Nanobody substitutions against the head-to-tail stopper

Target, the head-to-tail stopper: MILDDRPHKLQYLITAPGYEDKNGDYHQGESRWEGDIPCRNVPAGKAEQKQFEDGAVRTYSATIRLDAECREFTVGDRVKLFLSGDIVRECEVKGFHRYQLYAKLWV

Starting nanobody, numbered sequentially along its chain: QLQLVESGGGLVQAGGSLRLSCTASGSTYAMGWFRQGPGKEREFVAVIIWSLGNTYYVDSVKGRFTISRDNAKNTLYLQMNSLKSEDTAVYYCAAAASRRDRRFDYWGKGTRVTVSS

Computed backbone of the complex, before any changes:
Amino acid sequence: MILDDRPHKLQYLITAPGYEDKNGDYHQGESRWEGDIPCRNVPAGKAEQKQFEDGAVRTYSATIRLDAECREFTVGDRVKLFLSGDIVRECEVKGFHRYQLYAKLWV
Amino acid sequence: QLQLVESGGGLVQAGGSLRLSCTASGSTYAMGWFRQGPGKEREFVAVIIWSLGNTYYVDSVKGRFTISRDNAKNTLYLQMNSLKSEDTAVYYCAAAASRRDRRFDYWGKGTRVTVSS
């Protein structure tokens, strides 16, 4: 019984909204890496193109398997992967889909 | 179109407590509190990321103020404890309707808090 093996960890970047003051100066919201989500990173072997549900064609290089009950991810979200051998990768989300038994990110 | 209504302001002695409320007319990505003291610029106080629950505070209120939410009522709260005269301000509820906006675009009219020494 080794299905759904999730040897990797994922963090996501949360940026609080910013605001514009009365002088027109923009103040950036705070950003922090959050979470410790078990996942499985599956490299595609090479960069691949896919048409996503919003109709856009995007290039991705890996997929990430998550629990089906994970948070919702949106195109453009930043994620950080903690892989085997202390390798850390920072990626941008290219797509997200929630299936009945798991969820998938394209990065 | 998103509307925000604050309540709970009032007069309180230093060391006292107040709880502010803000009801939103719809879903939000994030909600927070700002304040404007006499003769000062409006400043950030606290924010909660609605669905995830992450909170952030300005340093001057850490340990004294707690931001929270009631998802069923679309209501944001600010529990203010150990109030100081420096906390005297009009407190504004603010919201970012979606994560794409990345800024607070919706504002309430404010509720006044006066802390007497």

All structures and binding outcomes here are computational predictions, not measurements.

Step 1. Problem: What does Leu52Gly + Arg102Lys do to the starting nanobody? Solution: Predicted binding is much weaker, and the starting design stays. Leu52 rests against target Ile14 and Arg71, while Arg102 hydrogen-bonds through its backbone to target Gly18 and Tyr26. The variant cannot be placed reliably on the target, and this step alone cannot say which substitution is responsible.

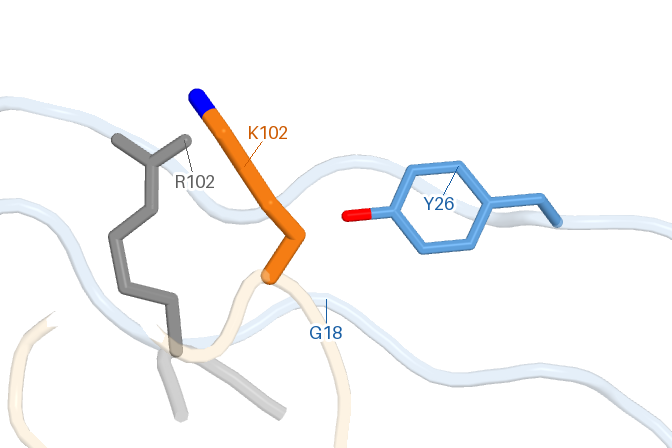
Arg102Lys beside target Gly18 and Tyr26, with the old side chain gray, the new one orange and target residues blue. Only one of the repeated predictions is pictured each time, with dashes for its possible hydrogen bonds; the description keeps to bonds found in a majority of the models.

Step 2. Problem: How does Arg99Lys + Arg102Lys fare? Solution: Predicted binding is improved, and both lysines are carried forward. Lys99 keeps the salt bridge to target Asp77, remains near the like-charged target Arg71, and adds a hydrogen bond to target Thr74. Lys102 preserves both backbone bonds. Elsewhere, binder Trp107 meets target Tyr19, while binder Asn54 and Tyr56 lose contacts with target Glu34 and Ala16, respectively. The new hydrogen bond may contribute, but neither lysine is tested alone.

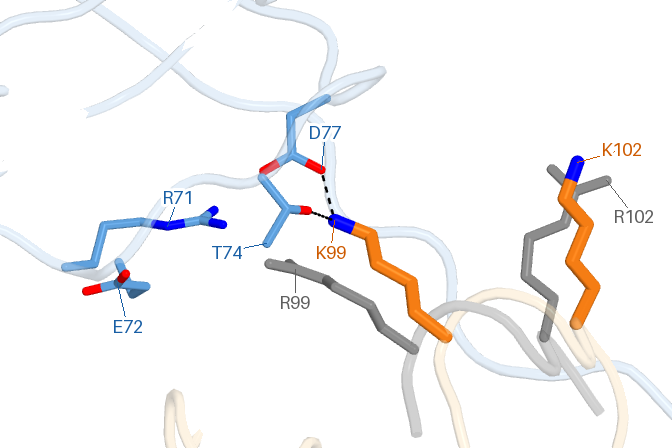
Arg99Lys + Arg102Lys with target Arg71, Glu72, Thr74 and Asp77.

Step 3. Problem: What happens with Leu52Gly alone in the best design so far? Solution: It is expected to reduce affinity sharply and is dropped. Leucine lies against target Arg71; with glycine, no dependable binding arrangement emerges. Removing the side chain probably costs packing and may loosen the binder's loop.

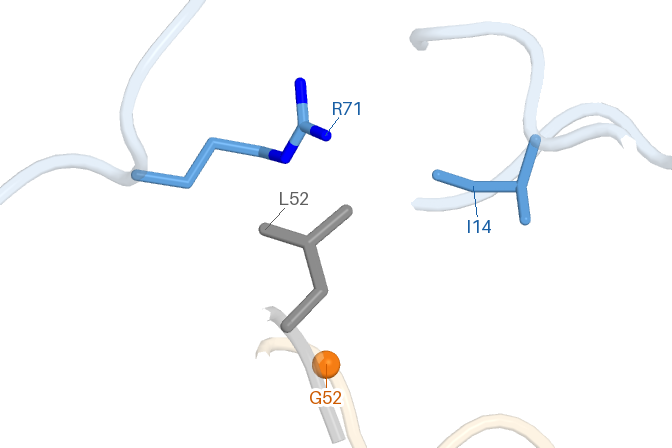
Leu52Gly with target Ile14 and Arg71.

Step 4. Problem: What is the effect of Tyr56Asp? Solution: It is predicted to be harmful, so tyrosine stays. Tyr56 covers target Ile14 and Arg32 and hydrogen-bonds to target Glu34. The variant's contacts are uncertain, but aspartate offers little nonpolar surface and could be repelled by that glutamate.

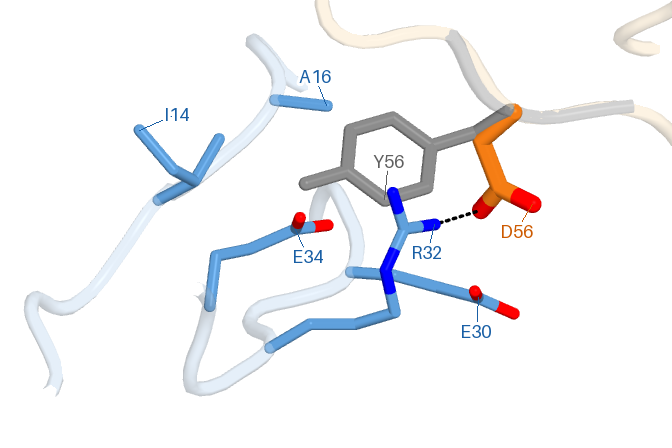
Tyr56Asp with target Ile14, Arg32 and Glu34.

Step 5. Problem: How does the design respond to Tyr29Val? Solution: Predicted binding is reduced, and valine is rejected. Tyr29 leans on target Pro17 and hydrogen-bonds to the backbone of target Thr15. The new complex is too uncertain to interpret, though a short side chain without a hydroxyl is unlikely to do both jobs.

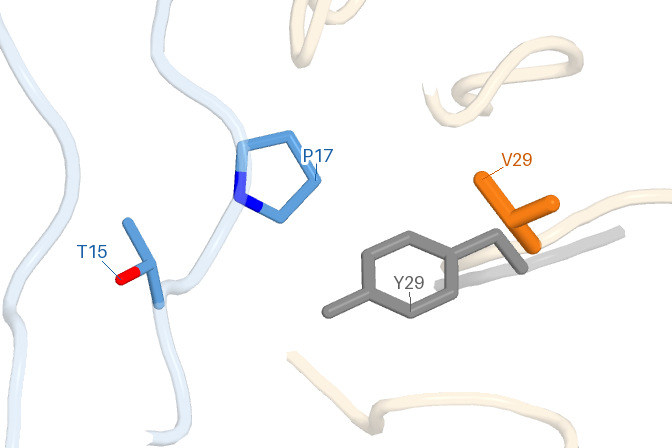
Tyr29Val with target Thr15 and Pro17.

Step 6. Problem: What follows from Phe104Pro? Solution: It is expected to hurt greatly and is discarded. Phe104 contacts target Pro17 and Tyr19 and pairs backbone to backbone with target Gly18. The proline variant has no reliable placement. Proline lacks both the aromatic ring and a backbone NH, so it may disrupt packing and pairing together.

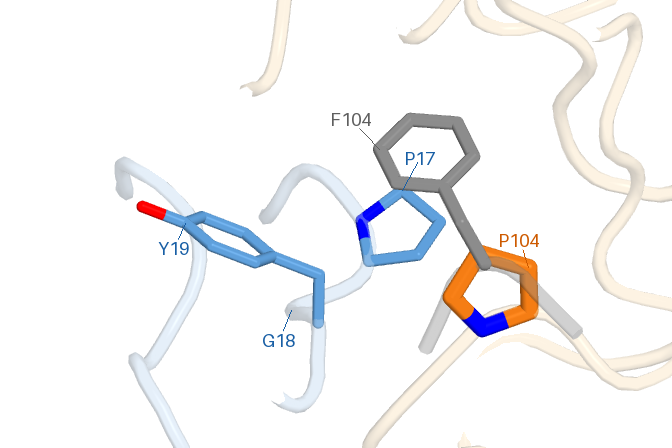
Phe104Pro with target Pro17, Gly18 and Tyr19.

Step 7. Problem: How does Thr28Ile + Leu52Phe compare with the best design so far? Solution: Predicted binding is weaker, and neither is kept. Position 28 makes no consistent target contact in either form. Phe52 retains target Arg71 and also reaches target Ile14; binder Val47 and Ile49 gain target Ala16, and binder Asn54 bonds to target Glu34. These added contacts do not explain the decline.

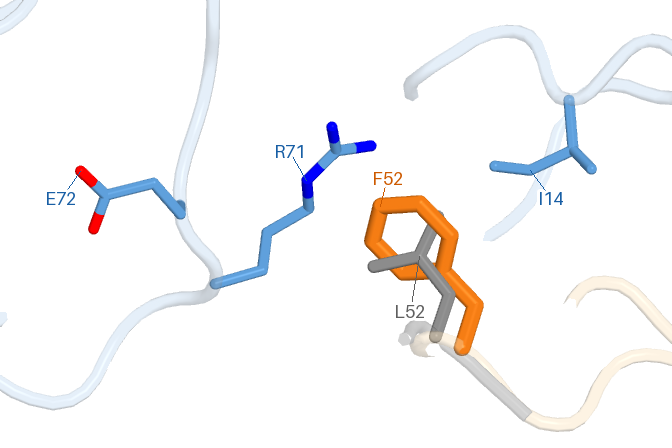
Leu52Phe with target Ile14, Arg71 and Glu72.

Step 8. Problem: What comes of Ile49Phe + Lys99Ser? Solution: The pair is expected to reduce affinity and is set aside. Ile49 touches target Ile14, and Lys99 bonds to target Thr74 and Asp77; the variant's position on the target is unresolved. Crowding by the ring or loss of the salt bridge could be responsible.

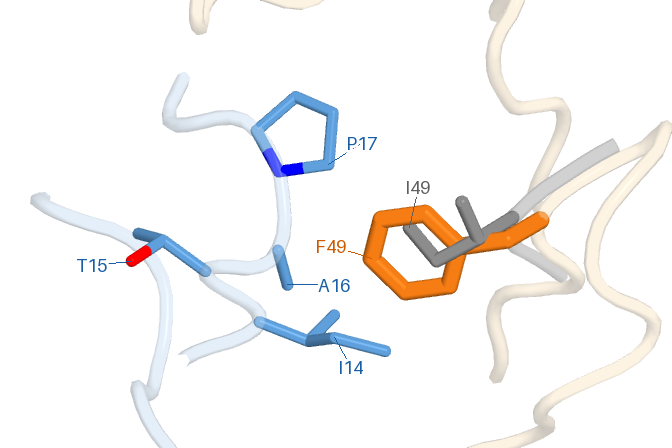
Ile49Phe with target Ile14, Thr15, Ala16 and Pro17.

Step 9. Problem: What does Lys99Ser do by itself? Solution: Predicted binding is reduced, so lysine remains. Serine only grazes target Thr74, losing the hydrogen bond there and the salt bridge to target Asp77. Those bonds apparently outweigh both relief from the like charge of target Arg71 and a regained contact between binder Tyr56 and target Ala16.

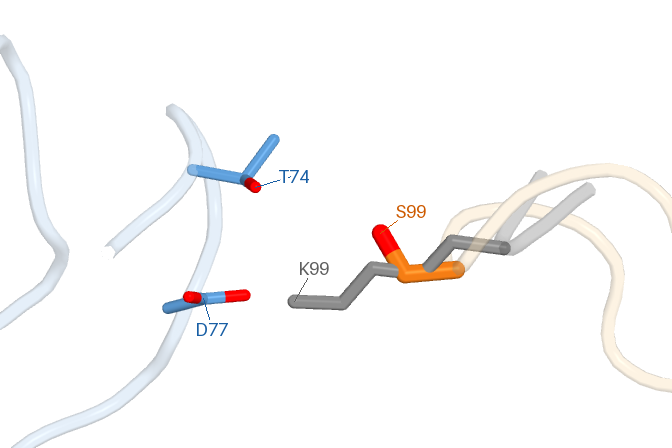
Lys99Ser with target Thr74 and Asp77.

Step 10. Problem: What is the outcome of Tyr56Gln + Phe104Gly? Solution: The pair is predicted to be very harmful and is not retained. It removes one ring from target Ile14 and Arg32 and another from target Pro17 and Tyr19, and no trustworthy complex results. Lost packing is a plausible cause, though each substitution's share is unknown.

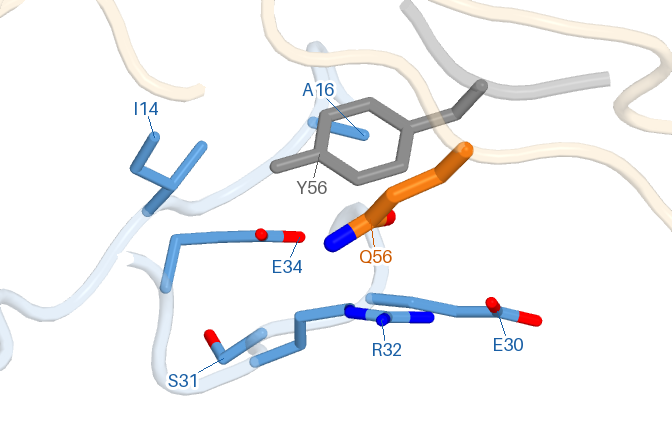
Tyr56Gln with target Ile14, Ala16, Arg32 and Glu34.

Step 11. Problem: How does Leu52Ile fare? Solution: It is expected to hurt, and leucine stays. Isoleucine contacts target Ile14 in place of target Arg71. The hydrogen bond to target Glu34 passes from binder Tyr56 to Asn54, and binder Trp107 leaves target Tyr19. Since glycine and phenylalanine variants also fall short, leucine's shape may matter beyond its nonpolar character.

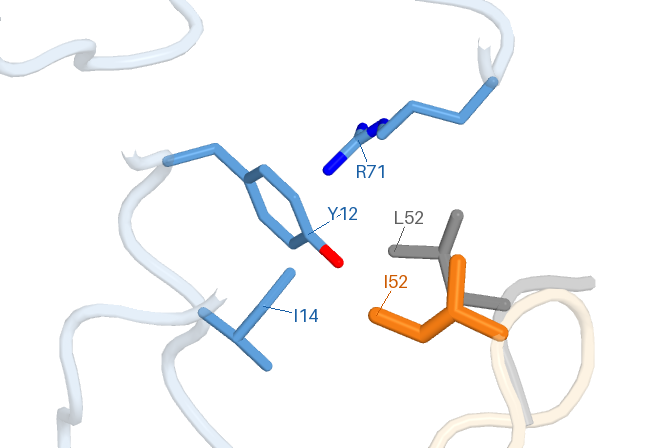
Leu52Ile with target Tyr12, Ile14 and Arg71.

Step 12. Problem: What happens with Leu52Gly + Lys102Arg? Solution: Predicted binding is greatly reduced, and both are dropped. Leu52 meets target Arg71, and the Lys102 backbone bonds to target Gly18 and Tyr26, but the variant's contacts cannot be assigned. Step 3 suggests that glycine alone is enough to account for the loss.

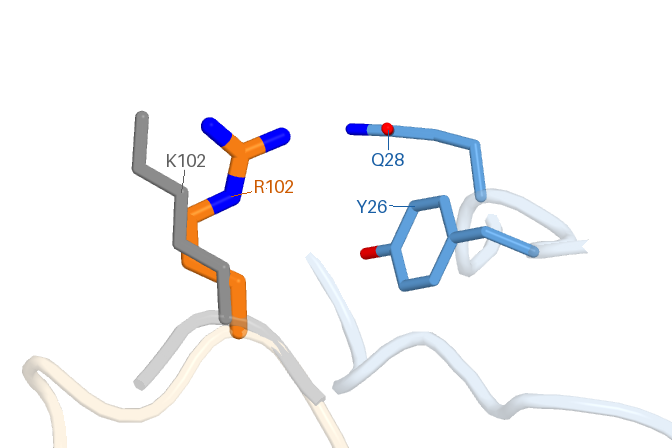
Lys102Arg with target Tyr26 and Gln28.

Step 13. Problem: What is the effect of Thr55Ser + Arg103Gln? Solution: The pair is expected to enhance affinity and joins the best design so far. Neither residue at 55 consistently touches the target. Arg103 forms a salt bridge with target Glu20 and lies against target Tyr26, whereas Gln103 sits against target Gly18. Binder Ile49 also gains target Ala16. That salt bridge appears dispensable, but the gain cannot be credited to either substitution alone.

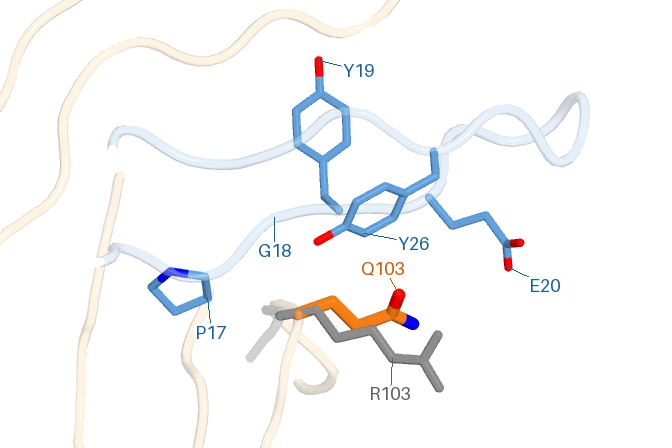
Arg103Gln with target Gly18, Glu20 and Tyr26.

Step 14. Problem: How does the design respond to Gln103His? Solution: Predicted binding is weaker, so glutamine is retained. Histidine trades target Gly18 for target Tyr26, and binder Tyr56 loses target Glu30. A flexible amide may fit beside the glycine more easily than a rigid ring.

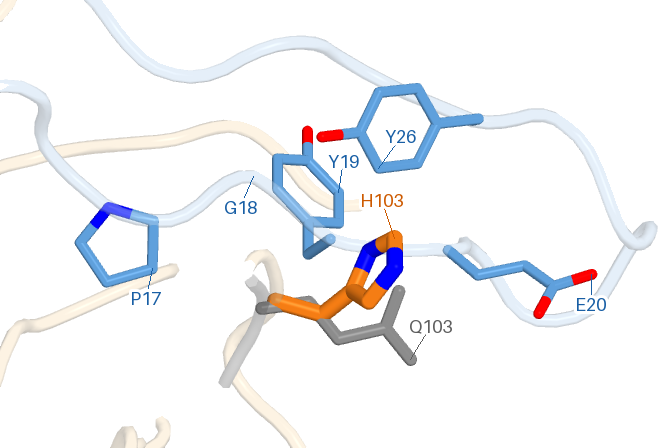
Gln103His with target Gly18, Glu20 and Tyr26.

Step 15. Problem: What comes of Tyr56Phe? Solution: It is predicted to be helpful and is adopted. Without its hydroxyl, the residue loses the hydrogen bond to target Glu34, but keeps target Ile14, Glu30 and Arg32 and adds Ala16 and Ser31. Binder Ser55 gains a backbone hydrogen bond to target Arg32, and binder Asn54 reaches target Ile14, while binder Ile49 leaves target Ala16. Together with step 4, this suggests that the ring is what counts here.

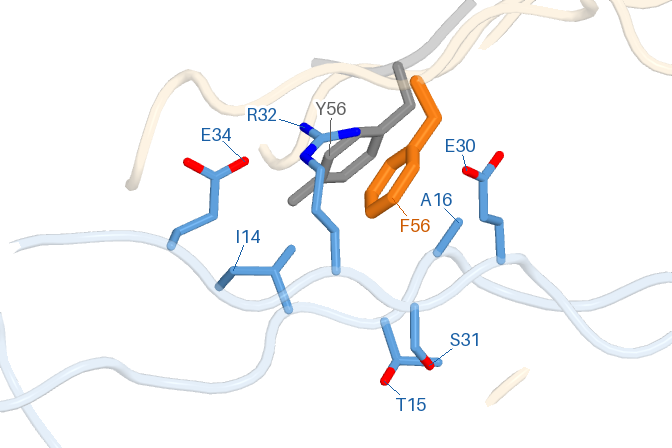
Tyr56Phe with target Ile14, Ala16, Glu30, Ser31, Arg32 and Glu34.

Step 16. Problem: What does Asn54Leu do? Solution: Predicted binding is essentially unchanged, and asparagine stays. Leucine still touches target Ile14 and Glu34 and adds target Arg32, but cannot hydrogen-bond to the glutamate. Binder Ile49 regains target Ala16, while binder Leu52, Phe56 and Lys99 lose contacts with target Arg71, Ile14 and Thr74, respectively. Gains and losses may cancel.

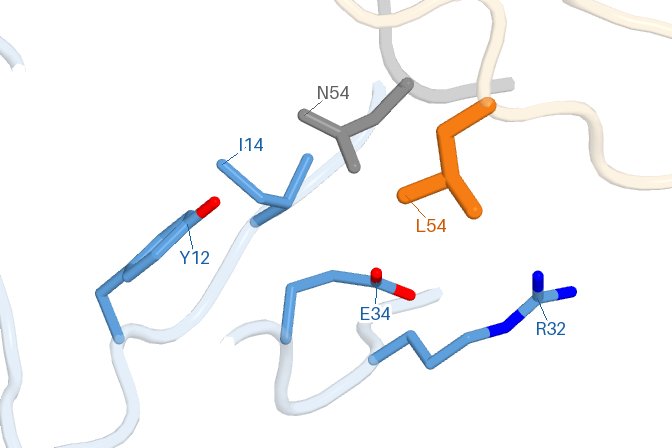
Asn54Leu with target Ile14, Arg32 and Glu34.

Step 17. Problem: How does Asn54Ser fare? Solution: Predicted binding is stronger, and serine is kept. It preserves the hydrogen bond to target Glu34 while giving up asparagine's packing against that residue and target Ile14, which binder Ile49 also leaves. A smaller donor may form the bond with less strain, though the contacts alone do not explain the gain.

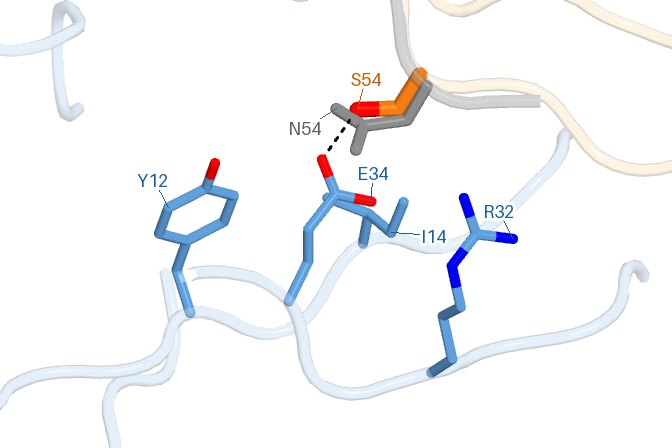
Asn54Ser with target Ile14, Arg32 and Glu34.

The best design overall carries Asn54Ser + Thr55Ser + Tyr56Phe + Arg99Lys + Arg102Lys + Arg103Gln. Its predicted binding is much stronger than that of the starting nanobody, and its interface is modelled with confidence.

Final sequence: QLQLVESGGGLVQAGGSLRLSCTASGSTYAMGWFRQGPGKEREFVAVIIWSLGSSFYVDSVKGRFTISRDNAKNTLYLQMNSLKSEDTAVYYCAAAASKRDKQFDYWGKGTRVTVSS

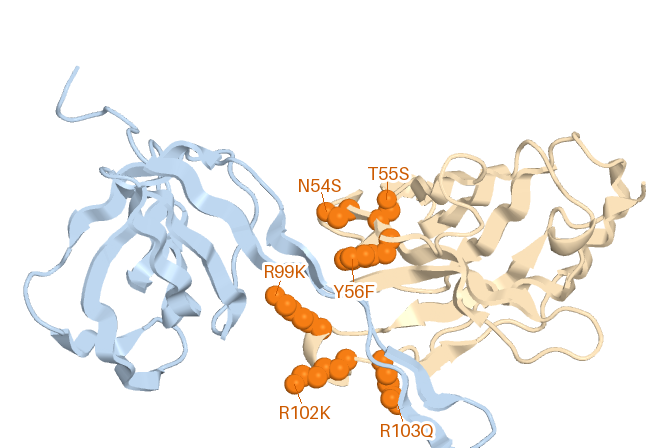
The whole final complex, with the target pale blue, the binder pale orange and side chains that differ from the start as orange spheres.

The predictions favor a binder that engages three parts of this target. Along target Pro17, Gly18 and Tyr19, binder Phe104 supplies an aromatic ring, the backbones of positions 102 and 104 pair with the glycine, and binder Ala30, Phe34 and Ala96 add packing. Nearby in the binder, glutamine is preferred to histidine at 103. Tyrosine is preferred to valine at 29, although it is not among the final design's steady contacts.

Across target Ile14, Ala16 and Glu30 to Glu34, the predictions favor a nonpolar aromatic ring at binder position 56 and a small hydrogen-bond donor at 54, supported by the backbone of 55. At target Arg71, Thr74 and Asp77, they favor binder Leu52 for packing and Lys99 for its hydrogen bond and salt bridge.

They disfavor glycine or isoleucine at binder position 52, aspartate at 56, serine at 99 and proline at 104. Extra contacts alone are a poor guide: predicted affinity can fall as contacts are added, and rise when a smaller side chain keeps just its hydrogen bond.